Minibinder design against a mycobacterial DUF4352 protein

The target is a DUF4352 domain-containing protein from Mycobacterium.

Target sequence: MAQLLGKGHLAIANSFKDRGDSRKAITGQSTEDILRNDLDMQFGQFVTDDDPYKPGKMVVTLRNKSSKSASFSVDVEALDANGNRIADDTAFVEALAPGQATRKDMFVFVTSDKFDTMKKATFKVVEASKYPPMPPPVK

Starting binder sequence: MKEEKKKALDEFLAETRDKIQELLNIGLSGKVDKEEVREKIIEQIERAIYMTYMFFLSLKEDEQ

The predicted pose of the binder on its target:
């Protein structure tokens, strides 16, 4: 039973893993290594306005904890109490200096019918990638 | 090795195109701040530029 459930879920996990592992073929680093060594993430609360026509948002803090300037991308999923995906979003931050942090608003396009579920959601990083600094644009 | 990296880039770029299409549809709906949509699209483009650059660098490593 456990192996059968793992194999069925493994097919889905292989799809996610293949994307993350496929990007590792290019970048040379796994998401686990990046989160352990290079990037701290803090998820804020998903908050909404009293006006239901205004968007909700979650503020996420991304900090470069490595010793080198780097750019990062992250894919984050929101999960309900049953582990079902409610939403996903991406953030990209360019050229964080060592120790530098920045804030990004995430989940800003979630529709109001999902606000209550999002307020109770669990958030997980599905993928993180680290990039070296690019040369500045030429004028 | 080159085939594996090319497949990875192809899949990443296809996913990125889908995300940009979704963001454009959101912006065209008229229900959200178009500047936030523009910012998110620029982020997707920047991410794609960086991954493509990394792809090129990874090919140089394989030549060694």
């Amino acid at each position: 039973m456990a192996q059968l459930l793992g194999k069925g879920h493994l097919a889905i996990a292989n799809s996610f893993k293949d994307r993350g592992d496929s990007r590792k073929a290019i970048t040379g680093q796994s998401t686990e290594d990046i989160l352990r060594n290079d990037l701290d993430m803090q998820f804020g609360q998903f908050v909404t306005d009293d006006d239901p026509y205004k968007p909700g948002k979650m503020v996420v803090t991304l900090r470069n904890k490595s010793s080198k300037s780097a750019s990062f991308s992250v894919d984050v999923e929101a999960l309900d109490a049953n582990g079902n995906r409610i939403a996903d979003d991406t953030a990209f931050v360019e050229a964080l200096a060592p120790g530098q942090a920045t804030r990004k608003d995430m989940f800003v396009f979630v529709t109001s019918d999902k606000f209550d579920t999002m307020k109770k959601a669990t958030f997980k990083v599905v993928e993180a990638s680290k990039y070296p600094p690019m040369p500045p644009p030429v004028k | 090795m080159k085939e594996e990296k090319k497949k990875a880039l192809d899949e990443f770029l296809a996913e990125t195109r889908d995300k940009i299409q979704e963001l454009l549809n959101i912006g065209l709906s008229g229900k959200v701040d178009k500047e936030e949509v523009r910012e998110k699209i620029i982020e997707q483009i920047e991410r794609a530029i960086y991954m493509t650059y990394m792809f090129f660098l990874s090919l140089k490593e394989d030549e060694q």

Every structure here, and every gain, loss or tie in binding, is computed rather than measured.

1. The first candidate carries F12W, R47F and Y50K. Binder Phe12 rests on the target's Arg23, Arg47 forms a salt bridge with its Asp75, and Tyr50 lies against its Ser71, Phe92, Tyr131 and Met134 while hydrogen-bonding to Glu94. Is binding lost? Yes, predicted binding declines sharply. Lys50 pairs with Glu94 but leaves Ser71, Phe47 cannot pair with Asp75, and Trp12 only grazes Arg23. Any of these losses could contribute.

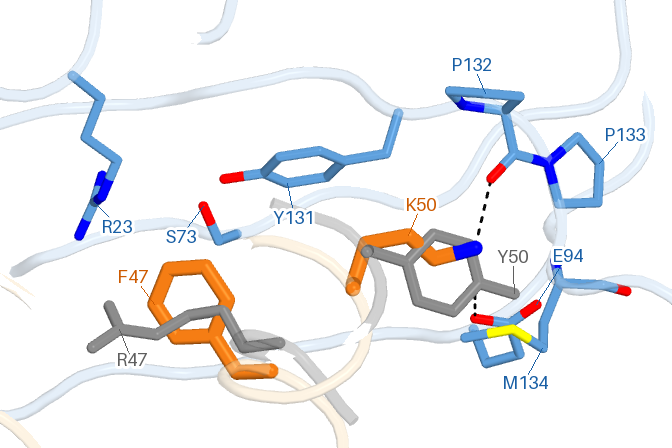
Y50K and R47F near target Arg23, Ser73, Glu94 and Tyr131, with old side chains gray, new ones orange and target residues blue. Only one of the repeated predictions is pictured each time, with dashes for its possible hydrogen bonds; the description keeps to bonds found in a majority of the models.

2. Next come V32L and E43D. Val32, in the binder's loop, touches target Phe109, while Glu43 pairs with target Lys104 and hydrogen-bonds to the Phe92 backbone. What's the verdict? No real change is predicted, so the starting binder remains the working design. Leu32 still meets Phe109, and the shorter Asp43 keeps the salt bridge without the backbone bond. A new hydrogen bond from binder Gln44 to target Thr90 may compensate.

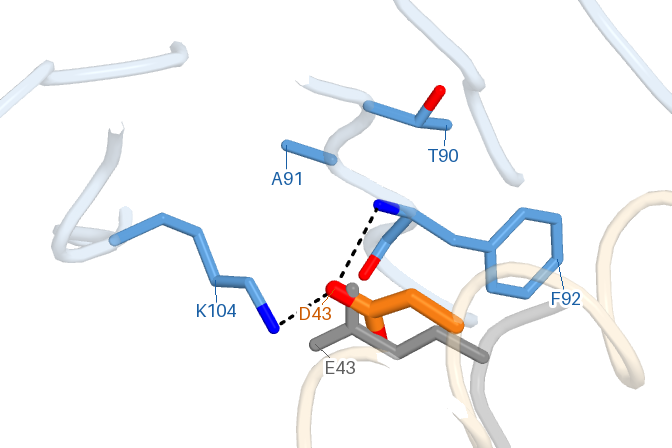
E43D beside target Thr90, Phe92 and Lys104.

3. F12Y and V32P alter the binder's contacts with target Arg23 and Phe109, respectively. Briefly, what do they do to binding? They impair it in the model. Both new residues keep their partners, so the direct contacts explain little. Elsewhere, hydrogen bonds shift, and binder Lys40 and Glu43 lose theirs to the target backbone.

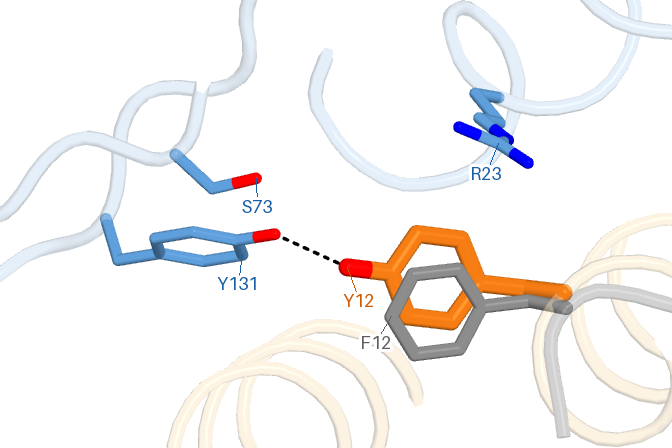
F12Y with target Arg23, Ser73 and Tyr131.

4. Q44Y and I49A replace residues in the binder's second helix that only brush target Thr90 and Met134, respectively. Do they affect binding? They seem to: predicted binding improves, and this becomes the working design. Tyr44 settles against Thr90, while Ala49 stays marginal. The broad ring may cover the target strand better, though the mutations are not tested separately. The gain comes even as binder Lys19 loses its bonds to target Asp75 and Thr90.

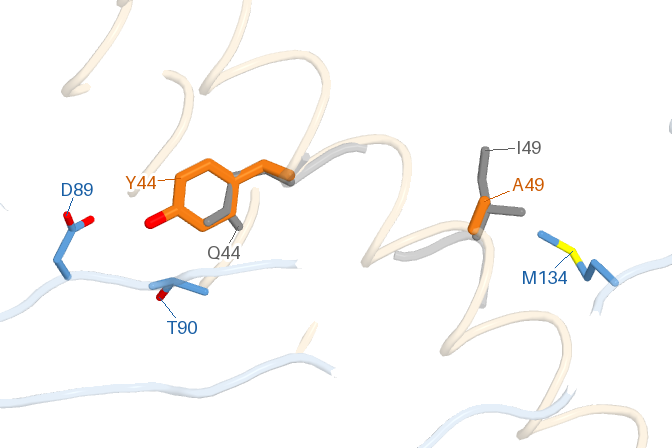
Q44Y and I49A with target Asp89, Thr90 and Met134.

5. This candidate combines M1S, Y44Q and E46Q. Binder Met1 has no lasting partner, Tyr44 leans on target Thr90, and Glu46 touches target Phe92 near the like-charged Glu94. Does it lose or gain affinity? Neither, by prediction. Gln44 hydrogen-bonds to Thr90 and Gln46 to Glu94, while Ser1 stays free. Relieving the repulsion may offset losing the ring, or neither may matter much.

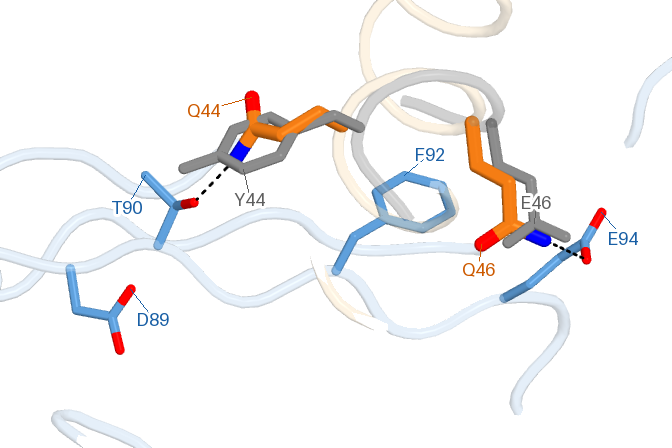
E46Q and Y44Q near target Thr90, Phe92 and Glu94.

6. K5L, F12L and M51A come together. Binder Lys5 touches target Ala25, Phe12 touches Arg23, and Met51 spans the target's Ile26, Thr27 and Tyr131. Does the binder now hold on more or less avidly? Far less avidly, the model suggests. Leu5 moves to target Ile26 and Leu12 stays on Arg23, but Ala51 reaches only Tyr131. A methyl group probably leaves a gap where methionine joins the target's helix and strand.

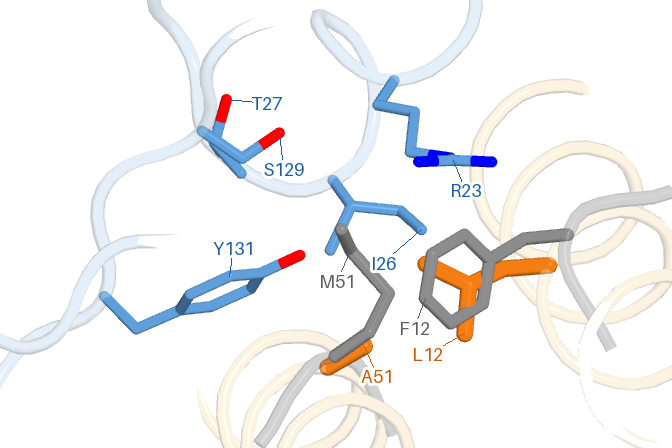
M51A and F12L among target Arg23, Ile26, Thr27 and Tyr131.

7. With V32I and M51V, the binder changes its loop contact with target Phe109 and its reach across target Ile26, Thr27 and Tyr131. Is binding lost? Yes, it is predicted to decline. Ile32 keeps Phe109, whereas Val51 touches Arg23 and Tyr131 but misses Ile26 and Thr27. A short, branched side chain seems unable to fill methionine's space.

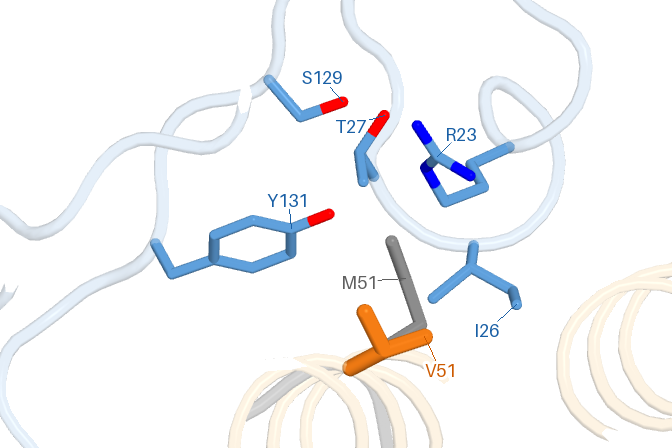
M51V with target Arg23, Ile26, Thr27 and Tyr131.

8. Now consider I26L, E43Q and E46L. Binder Ile26 touches target Phe109, Glu43 bonds to target Lys104 and the Phe92 backbone, and Glu46 sits on Phe92 near Glu94. What's the verdict? Favorable: modelled binding is stronger, and this becomes the working design. Leu26 keeps Phe109. Gln43 retains the backbone bond and lies against Phe92 and Lys104, which now pairs with binder Glu39. Leu46 covers Phe92 and Glu94. Trading repulsion for close packing plausibly helps, though no single mutation can be credited.

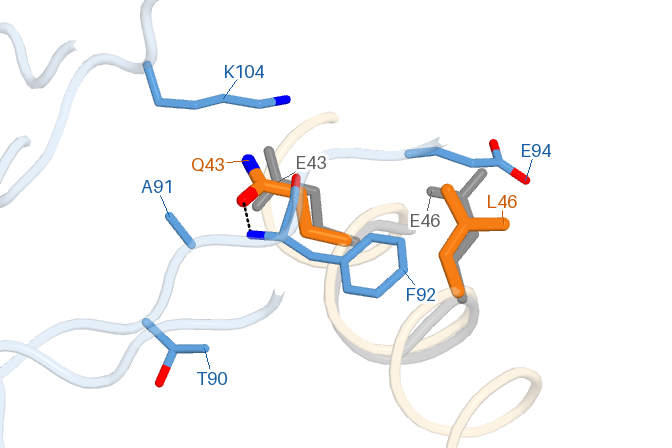
E43Q and E46L beside target Phe92, Glu94 and Lys104.

9. The mutations are L26R, L46V and R47A. Binder Leu26 meets target Phe109, Leu46 covers target Phe92 and Glu94, and Arg47 lies across Ser73, Thr90 and Phe92 while pairing with Asp75. In short, the effect on binding? It is heavily impaired in the prediction. Val46 and Ala47 retain only Phe92, and Arg26 trades packing for a hydrogen bond to the Phe109 backbone. Stripping both surface coverage and a salt bridge from the target's strands is a likely cause.

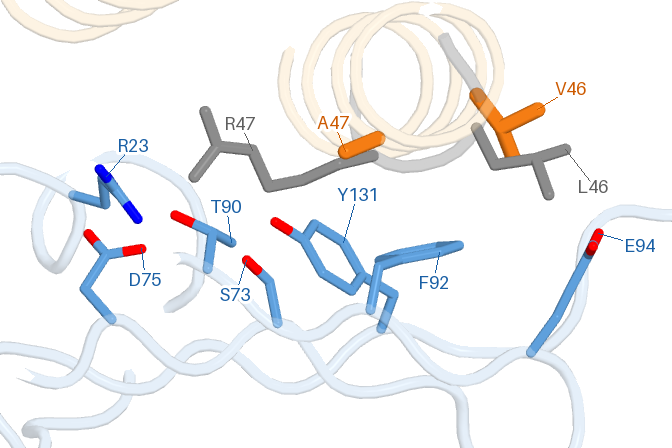
R47A and L46V with target Ser73, Asp75, Thr90, Phe92 and Glu94.

10. Y50I, M51L and Y53K cluster late in the second helix. Binder Tyr50 spans five target residues, including Ser71, Phe92 and Glu94; Met51 touches Arg23, Ile26, Thr27 and Tyr131; and Tyr53 rests on Pro132 and Pro135. Is binding affected? It seems so: computed binding weakens greatly. Ile50 keeps only Tyr131 and Met134, Leu51 misses Thr27, and Lys53 finds no stable partner. Losing two rings probably uncovers much of this patch.

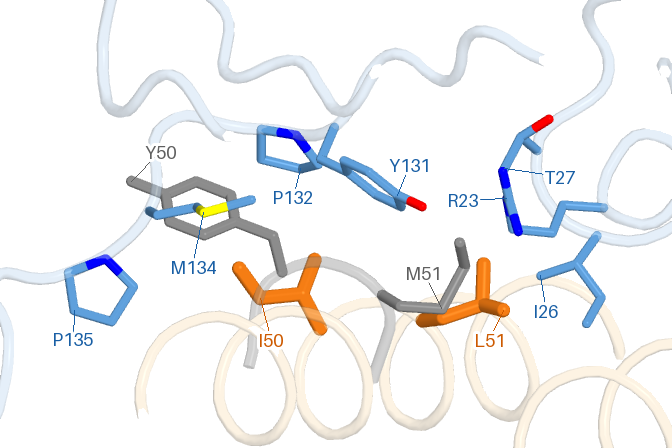
Y50I and M51L near target Thr27, Tyr131, Pro132 and Met134.

11. E15P and E39D replace binder glutamates that form salt bridges with target Arg23 and Lys104, respectively. Does the candidate lose or gain affinity? It loses a great deal of predicted affinity. Neither new residue holds a contact, the binder shifts position, and its Ala8 and Leu9 leave target Ile26. Proline lacks the backbone hydrogen that a helix needs, so distortion of the first helix may matter more than the lost charge pairs.

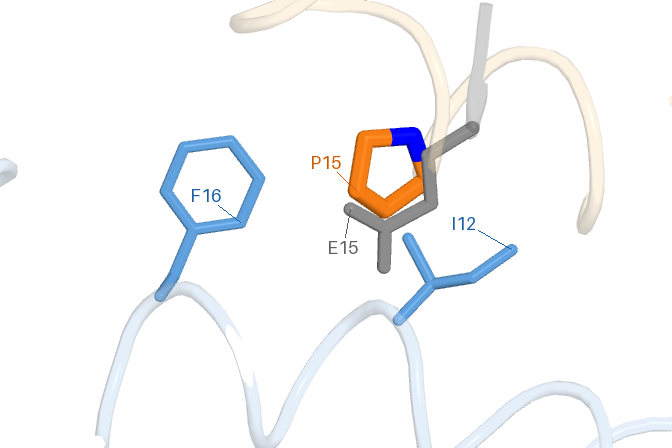
E15P with target Ile12 and Phe16, the old binder laid onto the new pose.

12. Take K40H and Y50K. Binder Lys40 bonds to target Asp89 and the Thr90 backbone, while Tyr50 occupies the patch around target Phe92 and Tyr131. Is the grip more or less avid? Less avid, according to the model. His40 hydrogen-bonds to Asp89 and touches Phe92 and Phe109. Lys50 pairs with Glu94 but abandons Ser71 and Phe92, suggesting again that a salt bridge does not replace the ring's fit.

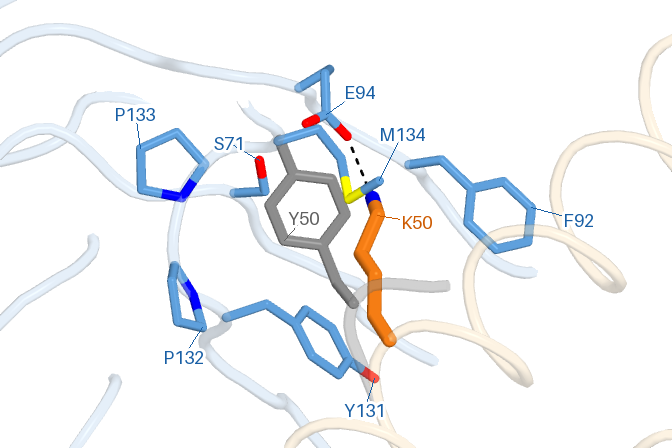
Y50K among target Ser71, Phe92, Glu94, Tyr131 and Met134.

13. E15Q and M54F change the binder's partner for target Arg23 and a methionine lying on target Thr27, Tyr131 and Pro132. Is binding lost? No, it is predicted to be preserved, and the working design stands. Phe54 keeps all three contacts, while Gln15 turns to target Arg19. The Arg23 salt bridge therefore looks dispensable here, and position 54 appears to have room for a ring.

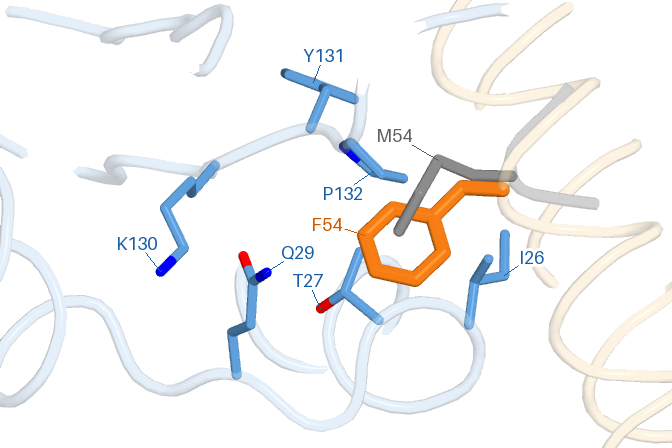
M54F against target Thr27, Tyr131 and Pro132.

14. This candidate has E15D, E36Q and Y50W. Binder Glu15 pairs with target Arg23, Glu36 touches Val108 and Phe109 near the like-charged Asp105, and Tyr50 hydrogen-bonds to Glu94 beside Ser71. What's the verdict? Unfavorable: weaker binding is expected. Asp15 loses contact, and Gln36 keeps its packing without the repulsion. Trp50 extends toward target Pro132, Pro135 and Pro136 but leaves Ser71 and Glu94. A larger ring may be no substitute for those polar neighbors.

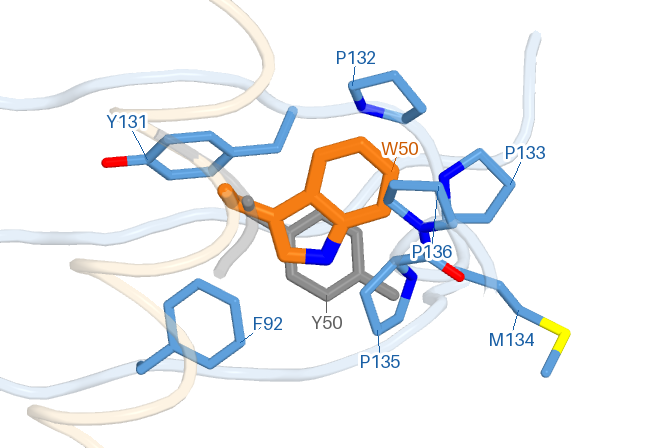
Y50W with target Phe92, Tyr131, Pro132, Met134, Pro135 and Pro136.

15. F12H and R47W replace the binder's ring on target Arg23 and its arginine paired with target Asp75. Briefly, how does binding fare? It is impaired in the model. His12 still touches Arg23. Trp47 spreads over target Ser71, Ser73, Phe92, Val93, Glu94 and Tyr131, but loses Asp75 and Thr90. As with phenylalanine and alanine here, the missing charge pair is a plausible cost, and broader packing does not rescue the candidate.

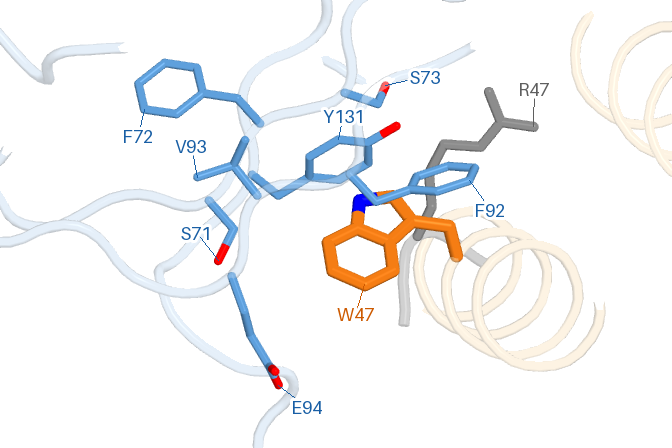
R47W with target Ser71, Ser73, Phe92, Val93, Glu94 and Tyr131.

16. Next are F12D, Y44T and Y50R, all at binder aromatics: Phe12 on target Arg23, Tyr44 on Thr90, and Tyr50 between Ser71 and Met134. Do they affect binding? Apparently so: predicted binding weakens steeply. Asp12 and Arg50 form salt bridges with target Arg23 and Glu94, but Arg50 misses Ser71 and Thr44 loses contact. Charge pairs, which compete with water, may repay little of the lost ring packing.

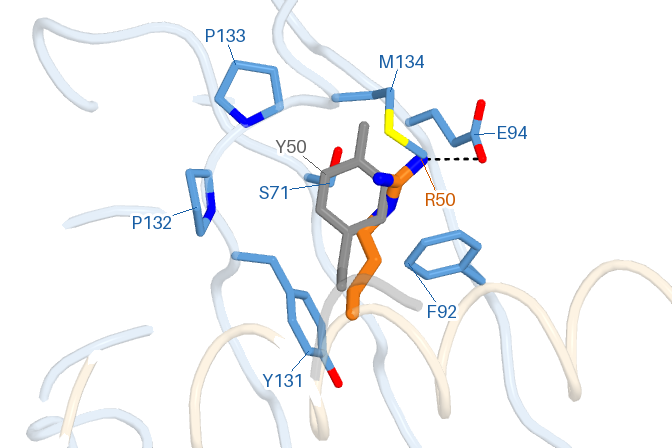
Y50R near target Ser71, Phe92, Glu94, Tyr131 and Met134.

17. Q43E and Y53G alter binder Gln43, which touches target Phe92 and Lys104, and Tyr53, which covers target Pro132 and Pro135. Is affinity lost or gained? It is lost, by prediction. Glu43 keeps the bond to the Phe92 backbone and pairs with Lys104, but binder Glu39 gives up that same partner. Gly53 makes no lasting contact. Glycine uncovers the prolines and may also loosen the helix.

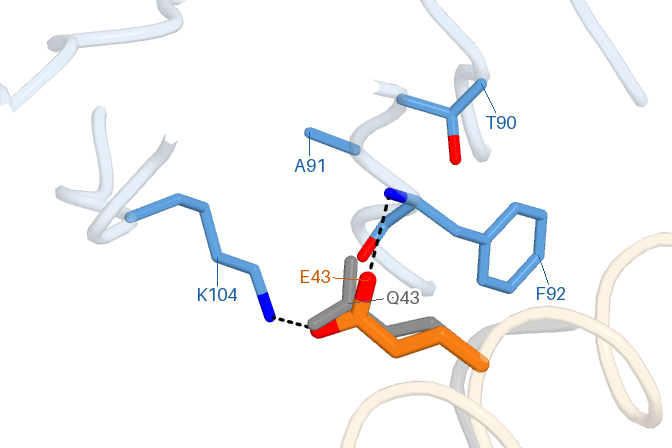
Q43E beside target Thr90, Phe92 and Lys104.

18. Here L26M, Q43F and M54L are combined. Binder Leu26 touches target Phe109, Gln43 hydrogen-bonds to the Phe92 backbone, and Met54 lies on Thr27, Tyr131 and Pro132. Does the binder bind more or less avidly? Much less avidly, the prediction indicates. Met26 keeps Phe109, but Phe43 loses the hydrogen bond and Lys104, and Leu54 exchanges Tyr131 for target Ile26. Binder Glu39 also loses Lys104. The cost may be shared between the polar contacts and the fit against Tyr131.

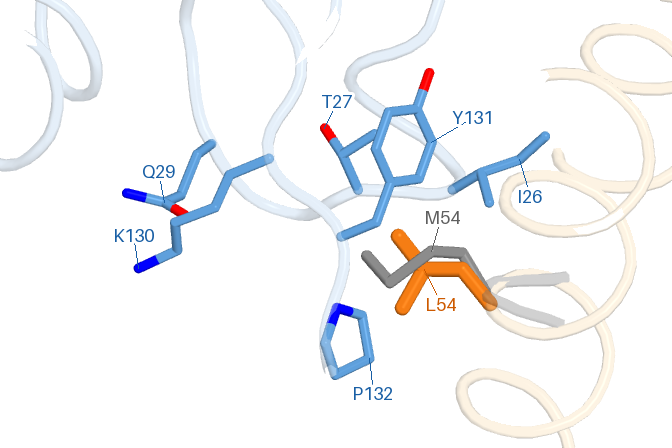
M54L with target Ile26, Thr27, Tyr131 and Pro132.

19. Consider Y50H, M54Y and S58L. Binder Tyr50 touches target Ser71, Phe92, Glu94, Tyr131 and Met134; Met54 touches Thr27, Tyr131 and Pro132; and Ser58 skims target Ile26. Is binding lost? No, modelled binding is about the same. His50 keeps all five neighbors, with its hydrogen bond going to Ser71 instead of Glu94. Tyr54 keeps methionine's partners, and Leu58 settles on Ile26. A compact polar ring seems able to stand in for tyrosine, although the other mutations could mask a cost.

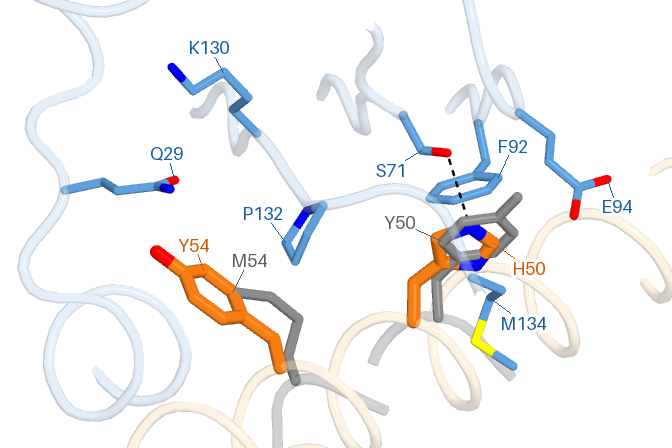
Y50H and M54Y among target Ser71, Phe92, Glu94, Pro132 and Met134.

The best design overall is candidate 8, which carries Q44Y and I49A from candidate 4 along with I26L, E43Q and E46L. It is predicted to bind far better than the starting binder, with a confidently modelled interface.

Final binder sequence: MKEEKKKALDEFLAETRDKIQELLNLGLSGKVDKEEVREKIIQYILRAAYMTYMFFLSLKEDEQ

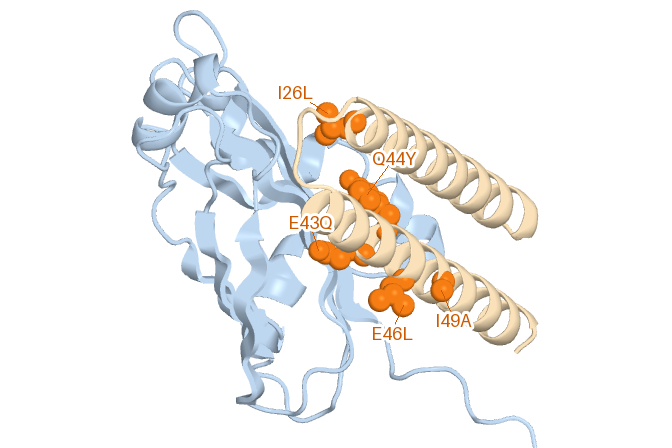
The final complex, with the target pale blue, the binder pale orange and side chains that differ from the start as orange spheres.

What does this target want from a binder? Every candidate changes several residues, so the answer rests on recurring patterns. The predictions favor an interface centered on the binder's second helix. Position 47 appears to need arginine, which lies across the target's strands and pairs with Asp75. Position 50 suits tyrosine, or perhaps histidine, reaching from target Ser71 and Glu94 to Tyr131 and Met134. Position 51 suits methionine, the only residue tried there that reaches target Thr27. Position 54 accepts methionine, phenylalanine or tyrosine against target Tyr131, and Tyr53 is worth keeping on the neighboring prolines.

Around target Phe92, the predictions favor a polar residue such as glutamine at binder position 43 and an uncharged one such as leucine at 46, with Tyr44 on target Thr90. Binder Glu39 and Lys40 supply partners for target Lys104 and Asp89. Aliphatic residues at binder positions 23, 26, 32 and 37 surround target Phe109. Binder Phe12 is best left on target Arg23, since every candidate replacing it fares worse, though the contacts do not fully explain why.

The predictions argue against proline or glycine within the helices, shorter side chains at 51, uncharged residues at 47, and lysine, arginine, isoleucine or tryptophan at 50. Across these candidates, an extra salt bridge or a larger ring seldom makes up for losing a side chain that already fits.